Biochemist: The target is a cobalamin-dependent protein from Streptomyces, possibly a single domain of it.

Its sequence is: MNDSVVIAVHPDHRATEPVGPVGTPAAAAGPVVLACVPGEQHSLALEALHAGLVELGLPTRMFGAAVPTEALTAAVRRLGPKAVLLWAQTRSTADLPLARHVADTRWGVKGARGHPAVLLGGPGWAGRPVRGMLRPPGLRDALGTLSALYDPLAPVTRS

The starting minibinder, 69 residues long, is: MSLEEVKELFEEVNYSRLAPFFKSKEDFKSQFQDLMGFLKGSISDSDEITEEEKEIIKRILELLIRRLQ

Backbone model:
């Protein structure tokens, strides 16, 4: 991404040429990445979340059960996700160091780096320190939190 | 919301079409409990799920079956 209006890739939308010019190219919103952490074979609840996100029309990438660490970290860097939800059903699968590593991942240029929101799904994370990450208590809360990330008019409380 | 109400919704979606997705009946029961916990985390023990919530759950289950085929 250029810091000035120099040689930005001219086909911003690939082709607004038939109609008026496009303004500054905007990066497409990253997807929600869904994955069970390594060793977590139980993916049914995560599949339900996936279905709900698809029903809401949100961009998603579902990786399924027991996603290897290297695959997850490579996918996060490649996809630049808006959010990553990591599923762990039990305390023994709740890989907090991995979640922290994902939450610390950055991409893009200095001063405008992107990073994912990290959500910790499933009961495996209970009682664990989750500073800087979110732990939605259930399906409705997870859907609400994730959809709010894509709302440019996110709730602005007017008292 | 009760487990029996969610069981009814699941039966409407036809369990036999989900069976190939699971390693065993025990695996299904275990993962179904995971799903129930996830749903229940959004609904208090004293509150019943609404008819609208039931329809959302049913639709999610139907979409899940379609993806798993």
């Amino acid at each position: 991404m250029n810091d000035s209006v120099v040689i930005a890739v001219h086909p911003d939308h690939r082709a607004t040429e038939p109609v008026g010019p496009v303004g500054t190219p905007a990066a497409a919103a990253g997807p929600v990445v869904l994955a069970c952490v390594p060793g977590e074979q139980h993916s049914l609840a995560l599949e339900a979340l996936h279905a709900g996100l698809v029903e809401l029309g949100l961009p998603t990438r579902m990786f399924g059960a027991a996603v290897p660490t290297e695959a997850l970290t490579a996918a996060v860097r490649r996809l630049g996700p808006k959010a990553v939800l990591l599923w762990a059903q039990t305390r023994s699968t709740a890989d907090l160091p991995l979640a922290r590593h994902v939450a610390d991942t950055r991409w893009g240029v200095k001063g405008a780096r992107g990073h994912p929101a990290v959500l910790l799904g499933g009961p495996g994370w209970a009682g664990r320190p989750v500073r800087g990450m979110l732990r939605p208590p259930g399906l409705r809360d997870a859907l609400g939190t994730l959809s709010a990330l894509y709302d440019p008019l996110a709730p602005v409380t007017r008292s | 919301m009760s487990l029996e109400e969610v069981k009814e919704l699941f039966e409407e979606v036809n369990y036999s079409r989900l069976a190939p997705f699971f390693k065993s009946k025990e695996d299904f029961k275990s993962q179904f409990q995971d799903l129930m916990g996830f749903l229940k985390g959004s609904i208090s023990d004293s509150d019943e799920i609404t008819e609208e919530e039931k329809e959302i759950i049913k639709r999610i289950l139907e979409l899940l079956i379609r993806r798993l085929q």

Where does it sit?

Structural biologist: Along the target helix from Ser43 to Glu55 and the loop before it, reaching over to Trp87, Gln89 and the segment around Leu139. The structures and binding outcomes are all computer predictions rather than measurements.

Biochemist: The binder's Phe32, in helix 2, only grazes target Leu44. Would the Phe32→Asp mutant outcompete the parent sequence, meaning the best design so far?

Structural biologist: No, it is predicted to lose badly, and it has no reliable bound position. So slight a contact hardly explains that. The ring may support the binder's own fold, where a charge would be costly.

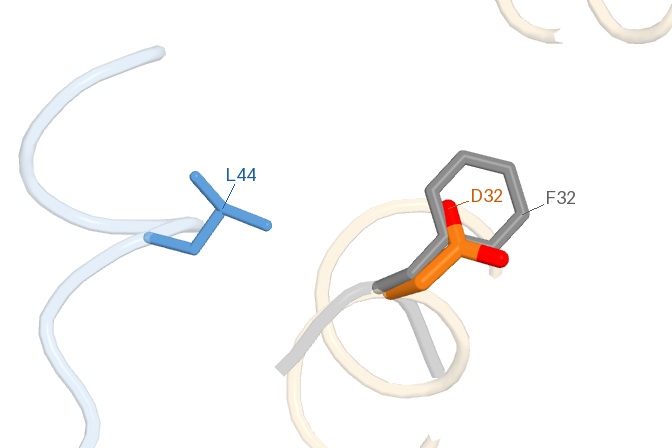
Phe32→Asp beside target Leu44, with the old side chain gray, the new one orange and the target's residues blue. In every panel, a dashed line is a polar contact in that particular model; only those that persist from model to model count as bonds in the text.

Biochemist: Phe38, in helix 2, rests against target Ala45, Trp87, Gly138 and Leu139, with a backbone-to-backbone hydrogen bond to Leu139. What does Phe38→Ile do to affinity?

Structural biologist: Predicted affinity falls sharply, and the mutant cannot be placed with confidence. Isoleucine is still hydrophobic, but its shorter, branched shape probably cannot fill the ring's pocket.

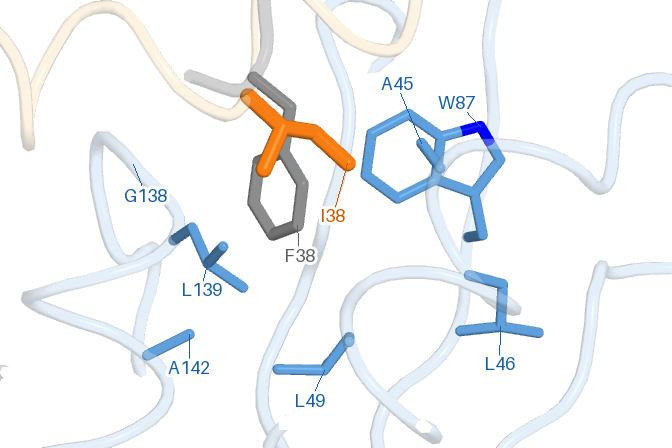
Phe38→Ile among target residues including Ala45, Trp87, Gly138 and Leu139.

Biochemist: Leu64, in helix 3, lies against target Leu44 and Glu47. Would Leu64→Arg bind any differently?

Structural biologist: Yes, it is expected to bind more weakly. Arginine forms a salt bridge with target Glu47 but gives up the leucine's packing, which is apparently worth more.

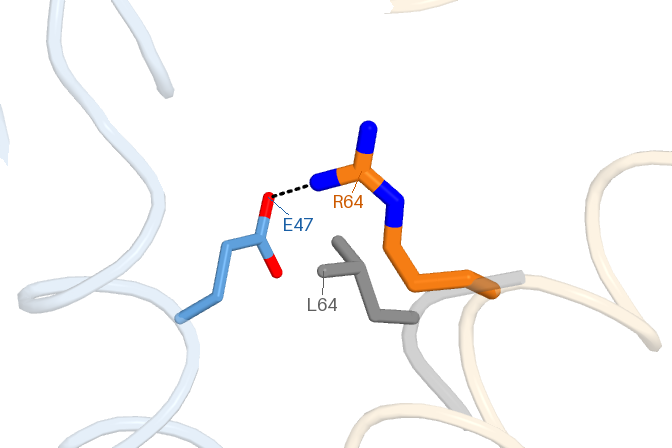
Leu64→Arg with target Glu47, the old binder laid onto the new pose.

Biochemist: Gln31, in helix 2, contacts target His42 and Leu44 and hydrogen-bonds to the backbone of Ser43 and Leu44. Would Gln31→Tyr beat the parent sequence?

Structural biologist: No, the prediction puts it far behind, with no dependable placement. Glutamine's amide suits the exposed backbone at the start of the target helix, and a bulky ring probably cannot reproduce those bonds.

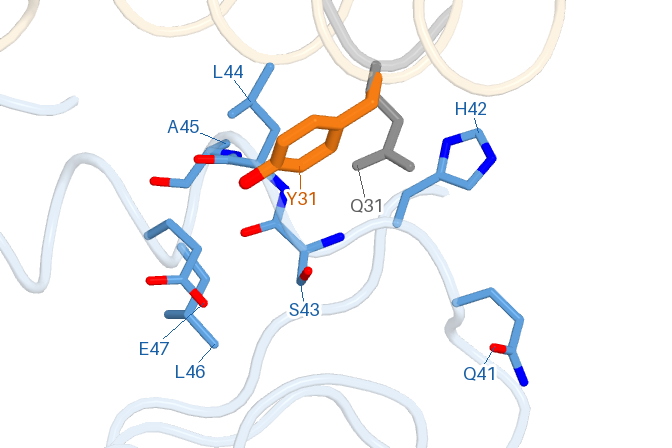
Gln31→Tyr laid onto the earlier design's pose, with target residues Gln41 through Glu47.

Biochemist: Arg67, in helix 3, just brushes target His50 and Val54. How does Arg67→Ala affect affinity?

Structural biologist: Computed affinity decreases. Alanine makes no lasting target contact, while binder Arg59 loses its packing against target Glu55, and binder Leu63 against target Ala51. A side chain that reaches the target here may help seat helix 3.

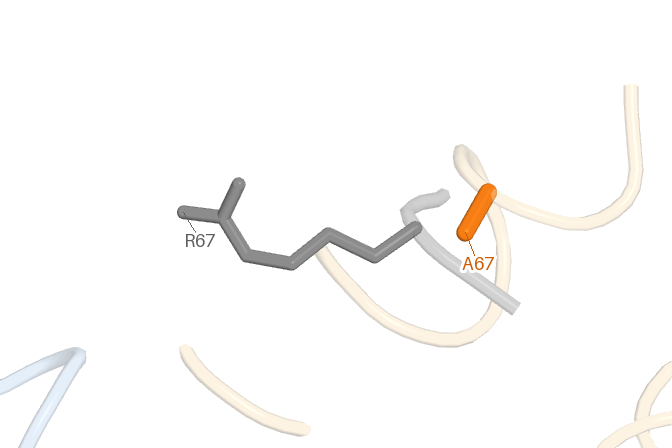
Arg67→Ala, the old binder laid onto the new pose, with no target residue close enough to draw.

Biochemist: Ser30, in helix 2, lightly touches target His42. Would Ser30→Asp change binding?

Structural biologist: Essentially not, by the prediction. Aspartate also only skims that histidine, which suggests a peripheral position. The parent sequence is still the starting one.

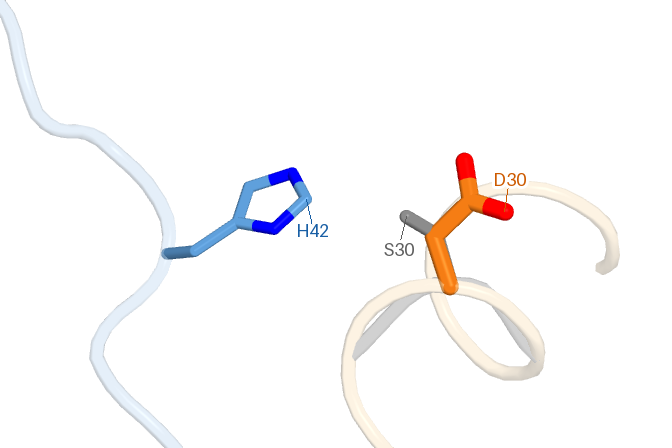
Ser30→Asp beside target His42.

Biochemist: Phe22, in a binder loop, leans on target Leu44. Would Phe22→Leu win out over the parent sequence?

Structural biologist: No, it is predicted to lose. Leucine has no stable target contact, probably because it lacks the ring's reach. Binder Leu35 gains contact with target Ala45, apparently without making up the loss.

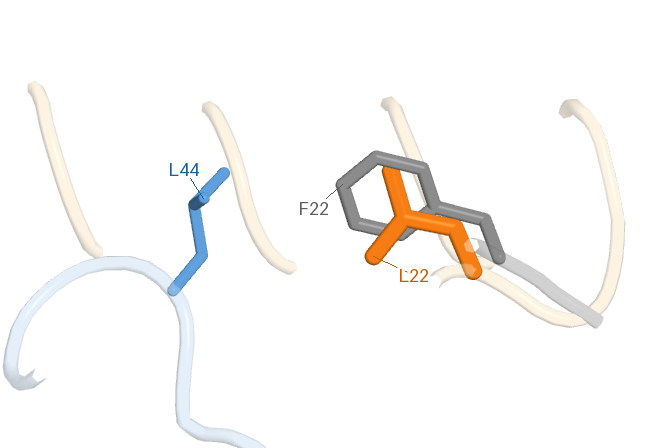
Phe22→Leu beside target Leu44.

Biochemist: Asp34, in helix 2, hydrogen-bonds to target His42 and Gln89 and also sits against the latter. What is the effect of Asp34→Trp?

Structural biologist: Modelled affinity drops steeply, and no trustworthy bound arrangement emerges. A large indole likely crowds this polar spot, and it cannot accept hydrogen bonds as a carboxylate does.

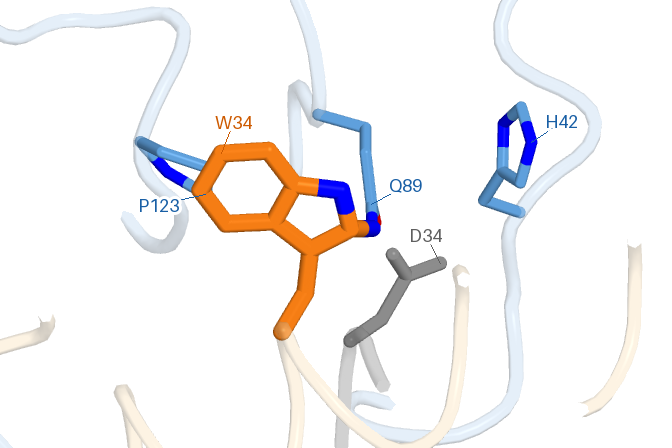
Asp34→Trp with target His42, Gln89 and Pro123.

Biochemist: Back to binder Gln31 and its bonds to the backbone of target Ser43 and Leu44. Would Gln31→Arg bind differently?

Structural biologist: Yes, far more weakly in the prediction, and its position on the target is uncertain. Being polar seems insufficient. Arginine is longer and its side chain only donates hydrogen bonds, whereas the backbone NH groups at the start of a helix need an acceptor.

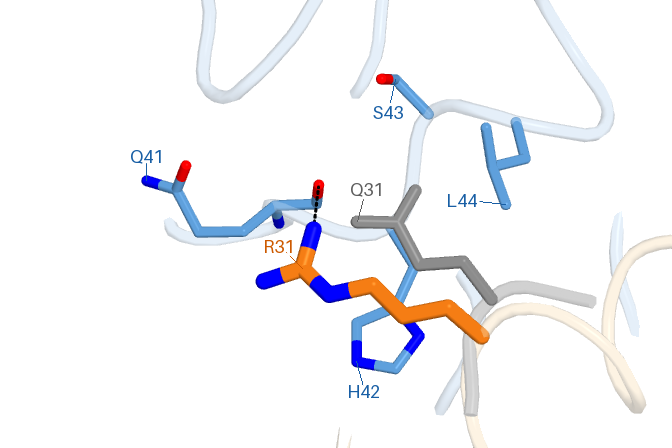
Gln31→Arg with target Gln41, His42, Ser43 and Leu44.

Biochemist: Binder Arg67 again, with its glancing contact with target His50 and Val54. Would Arg67→His outcompete the parent sequence?

Structural biologist: Yes, it is predicted to. Histidine hydrogen-bonds to target His50 and nestles against both His50 and Ala51, so a compact polar ring seems to fit well here.

Other contacts shift too. Binder Ser42 and Ile60 now meet target Leu139, and binder Leu64 meets target Ala48, which Ile60 leaves. Binder Arg59 loses its packing and salt bridge with target Glu55. This mutant becomes the parent sequence.

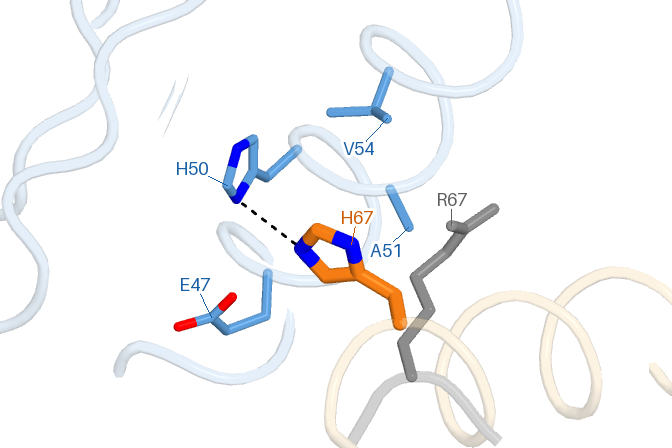
Arg67→His with target Glu47, His50, Ala51 and Val54, the old binder laid onto the new pose.

Biochemist: Phe21, in the binder's helix 1, has no consistent contact with the target. What does Phe21→Lys do to affinity?

Structural biologist: Predicted affinity increases. Lysine makes no consistent contact either, so the interface does not explain the gain. Perhaps a charged side chain suits that part of the binder better. The parent sequence now carries Phe21→Lys/Arg67→His.

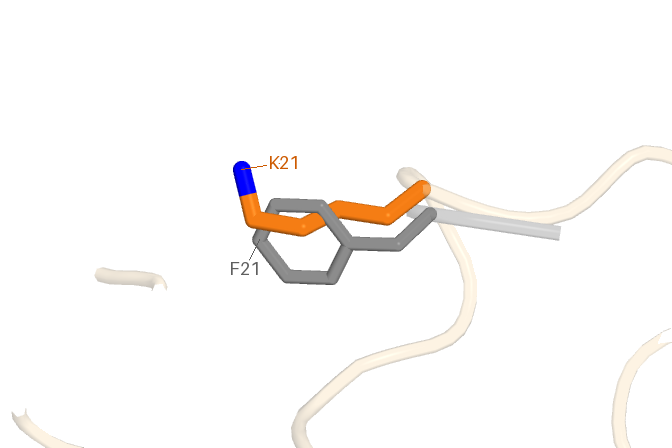
Phe21→Lys, with no target residue close enough to draw.

Biochemist: Ile60, in helix 3, now rests on target Leu139. Would Ile60→Phe alter binding?

Structural biologist: Yes, it is expected to weaken it. Yet the ring reaches target Leu139, Arg140 and Leu143, and binder Phe32 gains packing against target Leu44. These added contacts don't account for the loss, though the extra bulk may strain the fit.

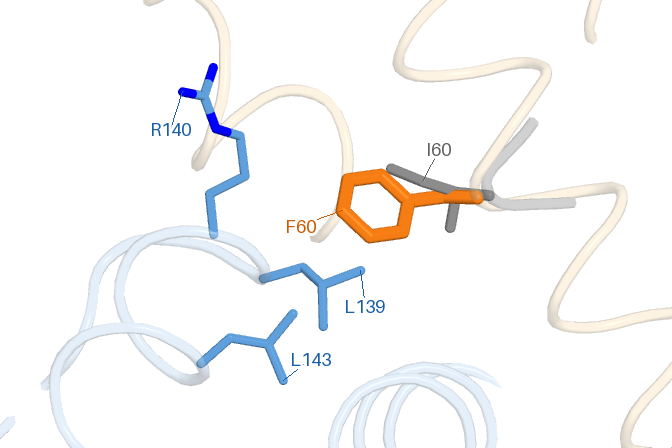
Ile60→Phe with target Leu139, Arg140 and Leu143.

Biochemist: Binder Asp34 still hydrogen-bonds to target His42 and Gln89. Would Asp34→Glu beat the parent sequence?

Structural biologist: Plausibly not; they look evenly matched in the prediction. Glutamate keeps the bond to target His42 and lies against both residues, though the bond to Gln89 goes. Keeping the carboxylate may be enough. The parent sequence retains aspartate.

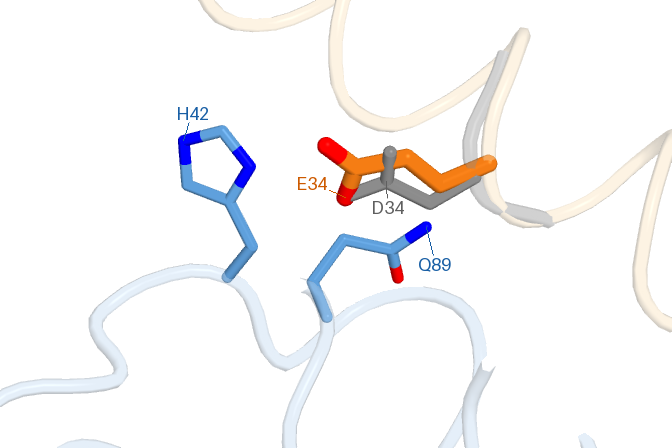
Asp34→Glu with target His42 and Gln89.

Biochemist: Binder His67 bonds to target His50 and sits against it and Ala51. How does His67→Val affect affinity?

Structural biologist: Computed affinity falls a long way. Valine keeps only the contact with target Ala51, although binder Arg59 regains its salt bridge with target Glu55. Like alanine, valine is probably too short and nonpolar to engage target His50.

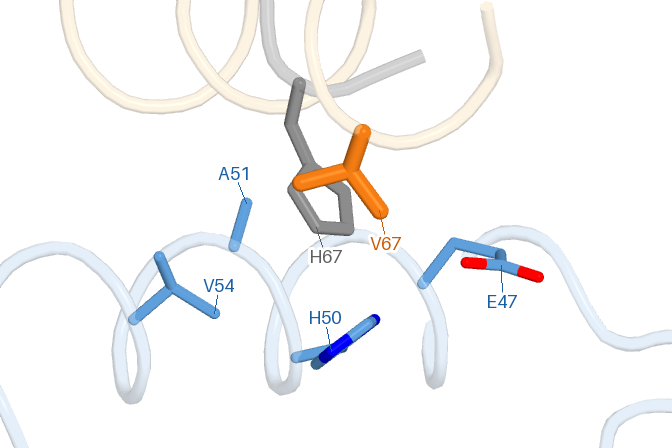
His67→Val with target Glu47, His50, Ala51 and Val54.

Biochemist: Binder Gln31 still holds the backbone of target Ser43 and Leu44. Would Gln31→Ser bind any differently?

Structural biologist: Yes, it is predicted to bind much more weakly. Serine still touches target His42 and Leu44 and bonds to the Leu44 backbone, but the Ser43 bond disappears, as does the one from binder Asp34 to target His42. With tyrosine and arginine, this suggests that both glutamine's length and its amide matter.

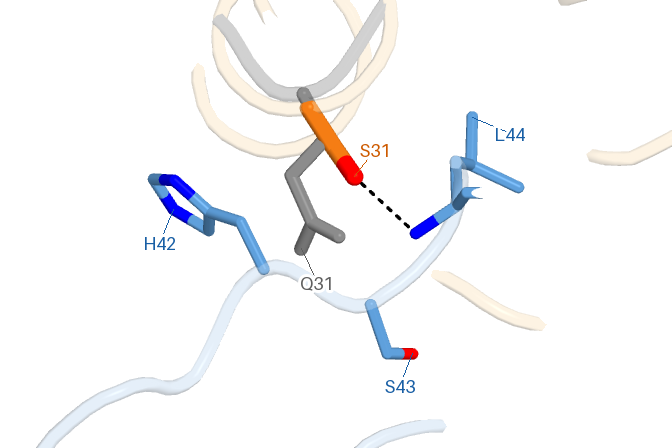
Gln31→Ser with target His42, Ser43 and Leu44, the old binder laid onto the new pose.

Biochemist: Glu8, in the binder's helix 1, makes no sustained target contact. Would Glu8→Ala outcompete the parent sequence?

Structural biologist: Probably not; their predicted binding is about equal. Alanine doesn't engage the target either, as one might expect away from the interface, and the mutation is not kept.

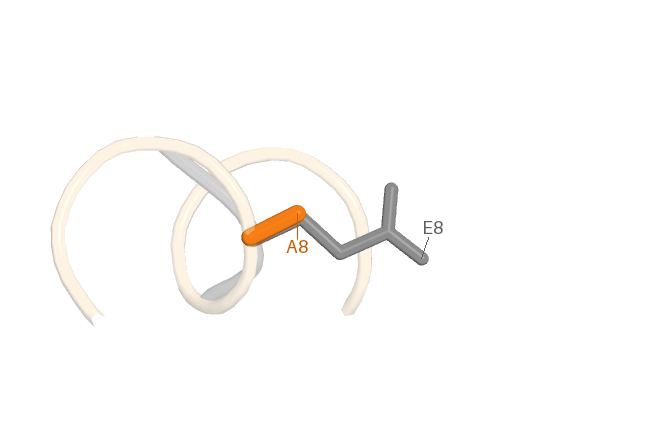
Glu8→Ala, the old binder laid onto the new pose, with no target residue close enough to draw.

Biochemist: Which design comes out best overall?

Structural biologist: The Phe21→Lys/Arg67→His mutant. It is predicted to bind far better than the starting design, and its interface is modelled with confidence.

Its sequence is: MSLEEVKELFEEVNYSRLAPKFKSKEDFKSQFQDLMGFLKGSISDSDEITEEEKEIIKRILELLIRHLQ

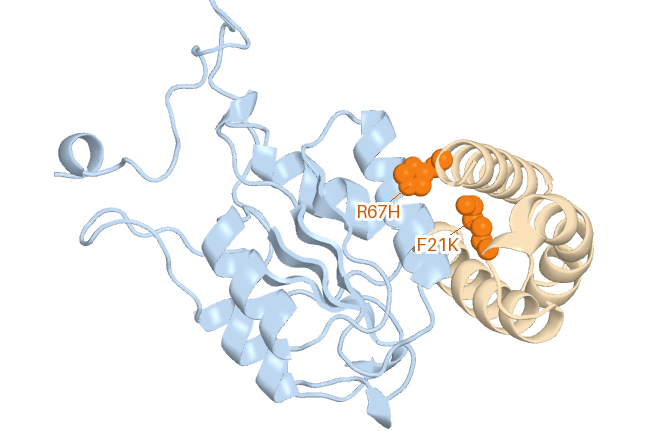
The whole final complex, with the target pale blue, the binder pale orange and the side chains from Phe21→Lys/Arg67→His as orange spheres.

Biochemist: So what does this target want from a binder?

Structural biologist: On helix 2, the predictions favor glutamine at 31 for the backbone of target Ser43 and Leu44, aspartate or glutamate at 34 for target His42 and Gln89, and phenylalanine at 38 between target Ala45, Trp87 and Leu139. Binder Leu35 and Leu39 add packing, and binder Ser42 hydrogen-bonds to the target backbone from Gly138 to Asp141, though no mutant tests those positions.

Elsewhere they favor phenylalanine at 22 and leucine at 64 to cover target Leu44, isoleucine at 60 against target Leu139, and histidine at 67 to pair with target His50. Lysine is preferred to phenylalanine at 21 for no visible interface reason, while positions 8 and 30 tolerate the changes tried.

They argue against aspartate at 32, any of the tested replacements for Gln31, bulky rings at 34 or 60, smaller aliphatic side chains at 22, 38 or 67, and trading Leu64's hydrophobic packing for a salt bridge.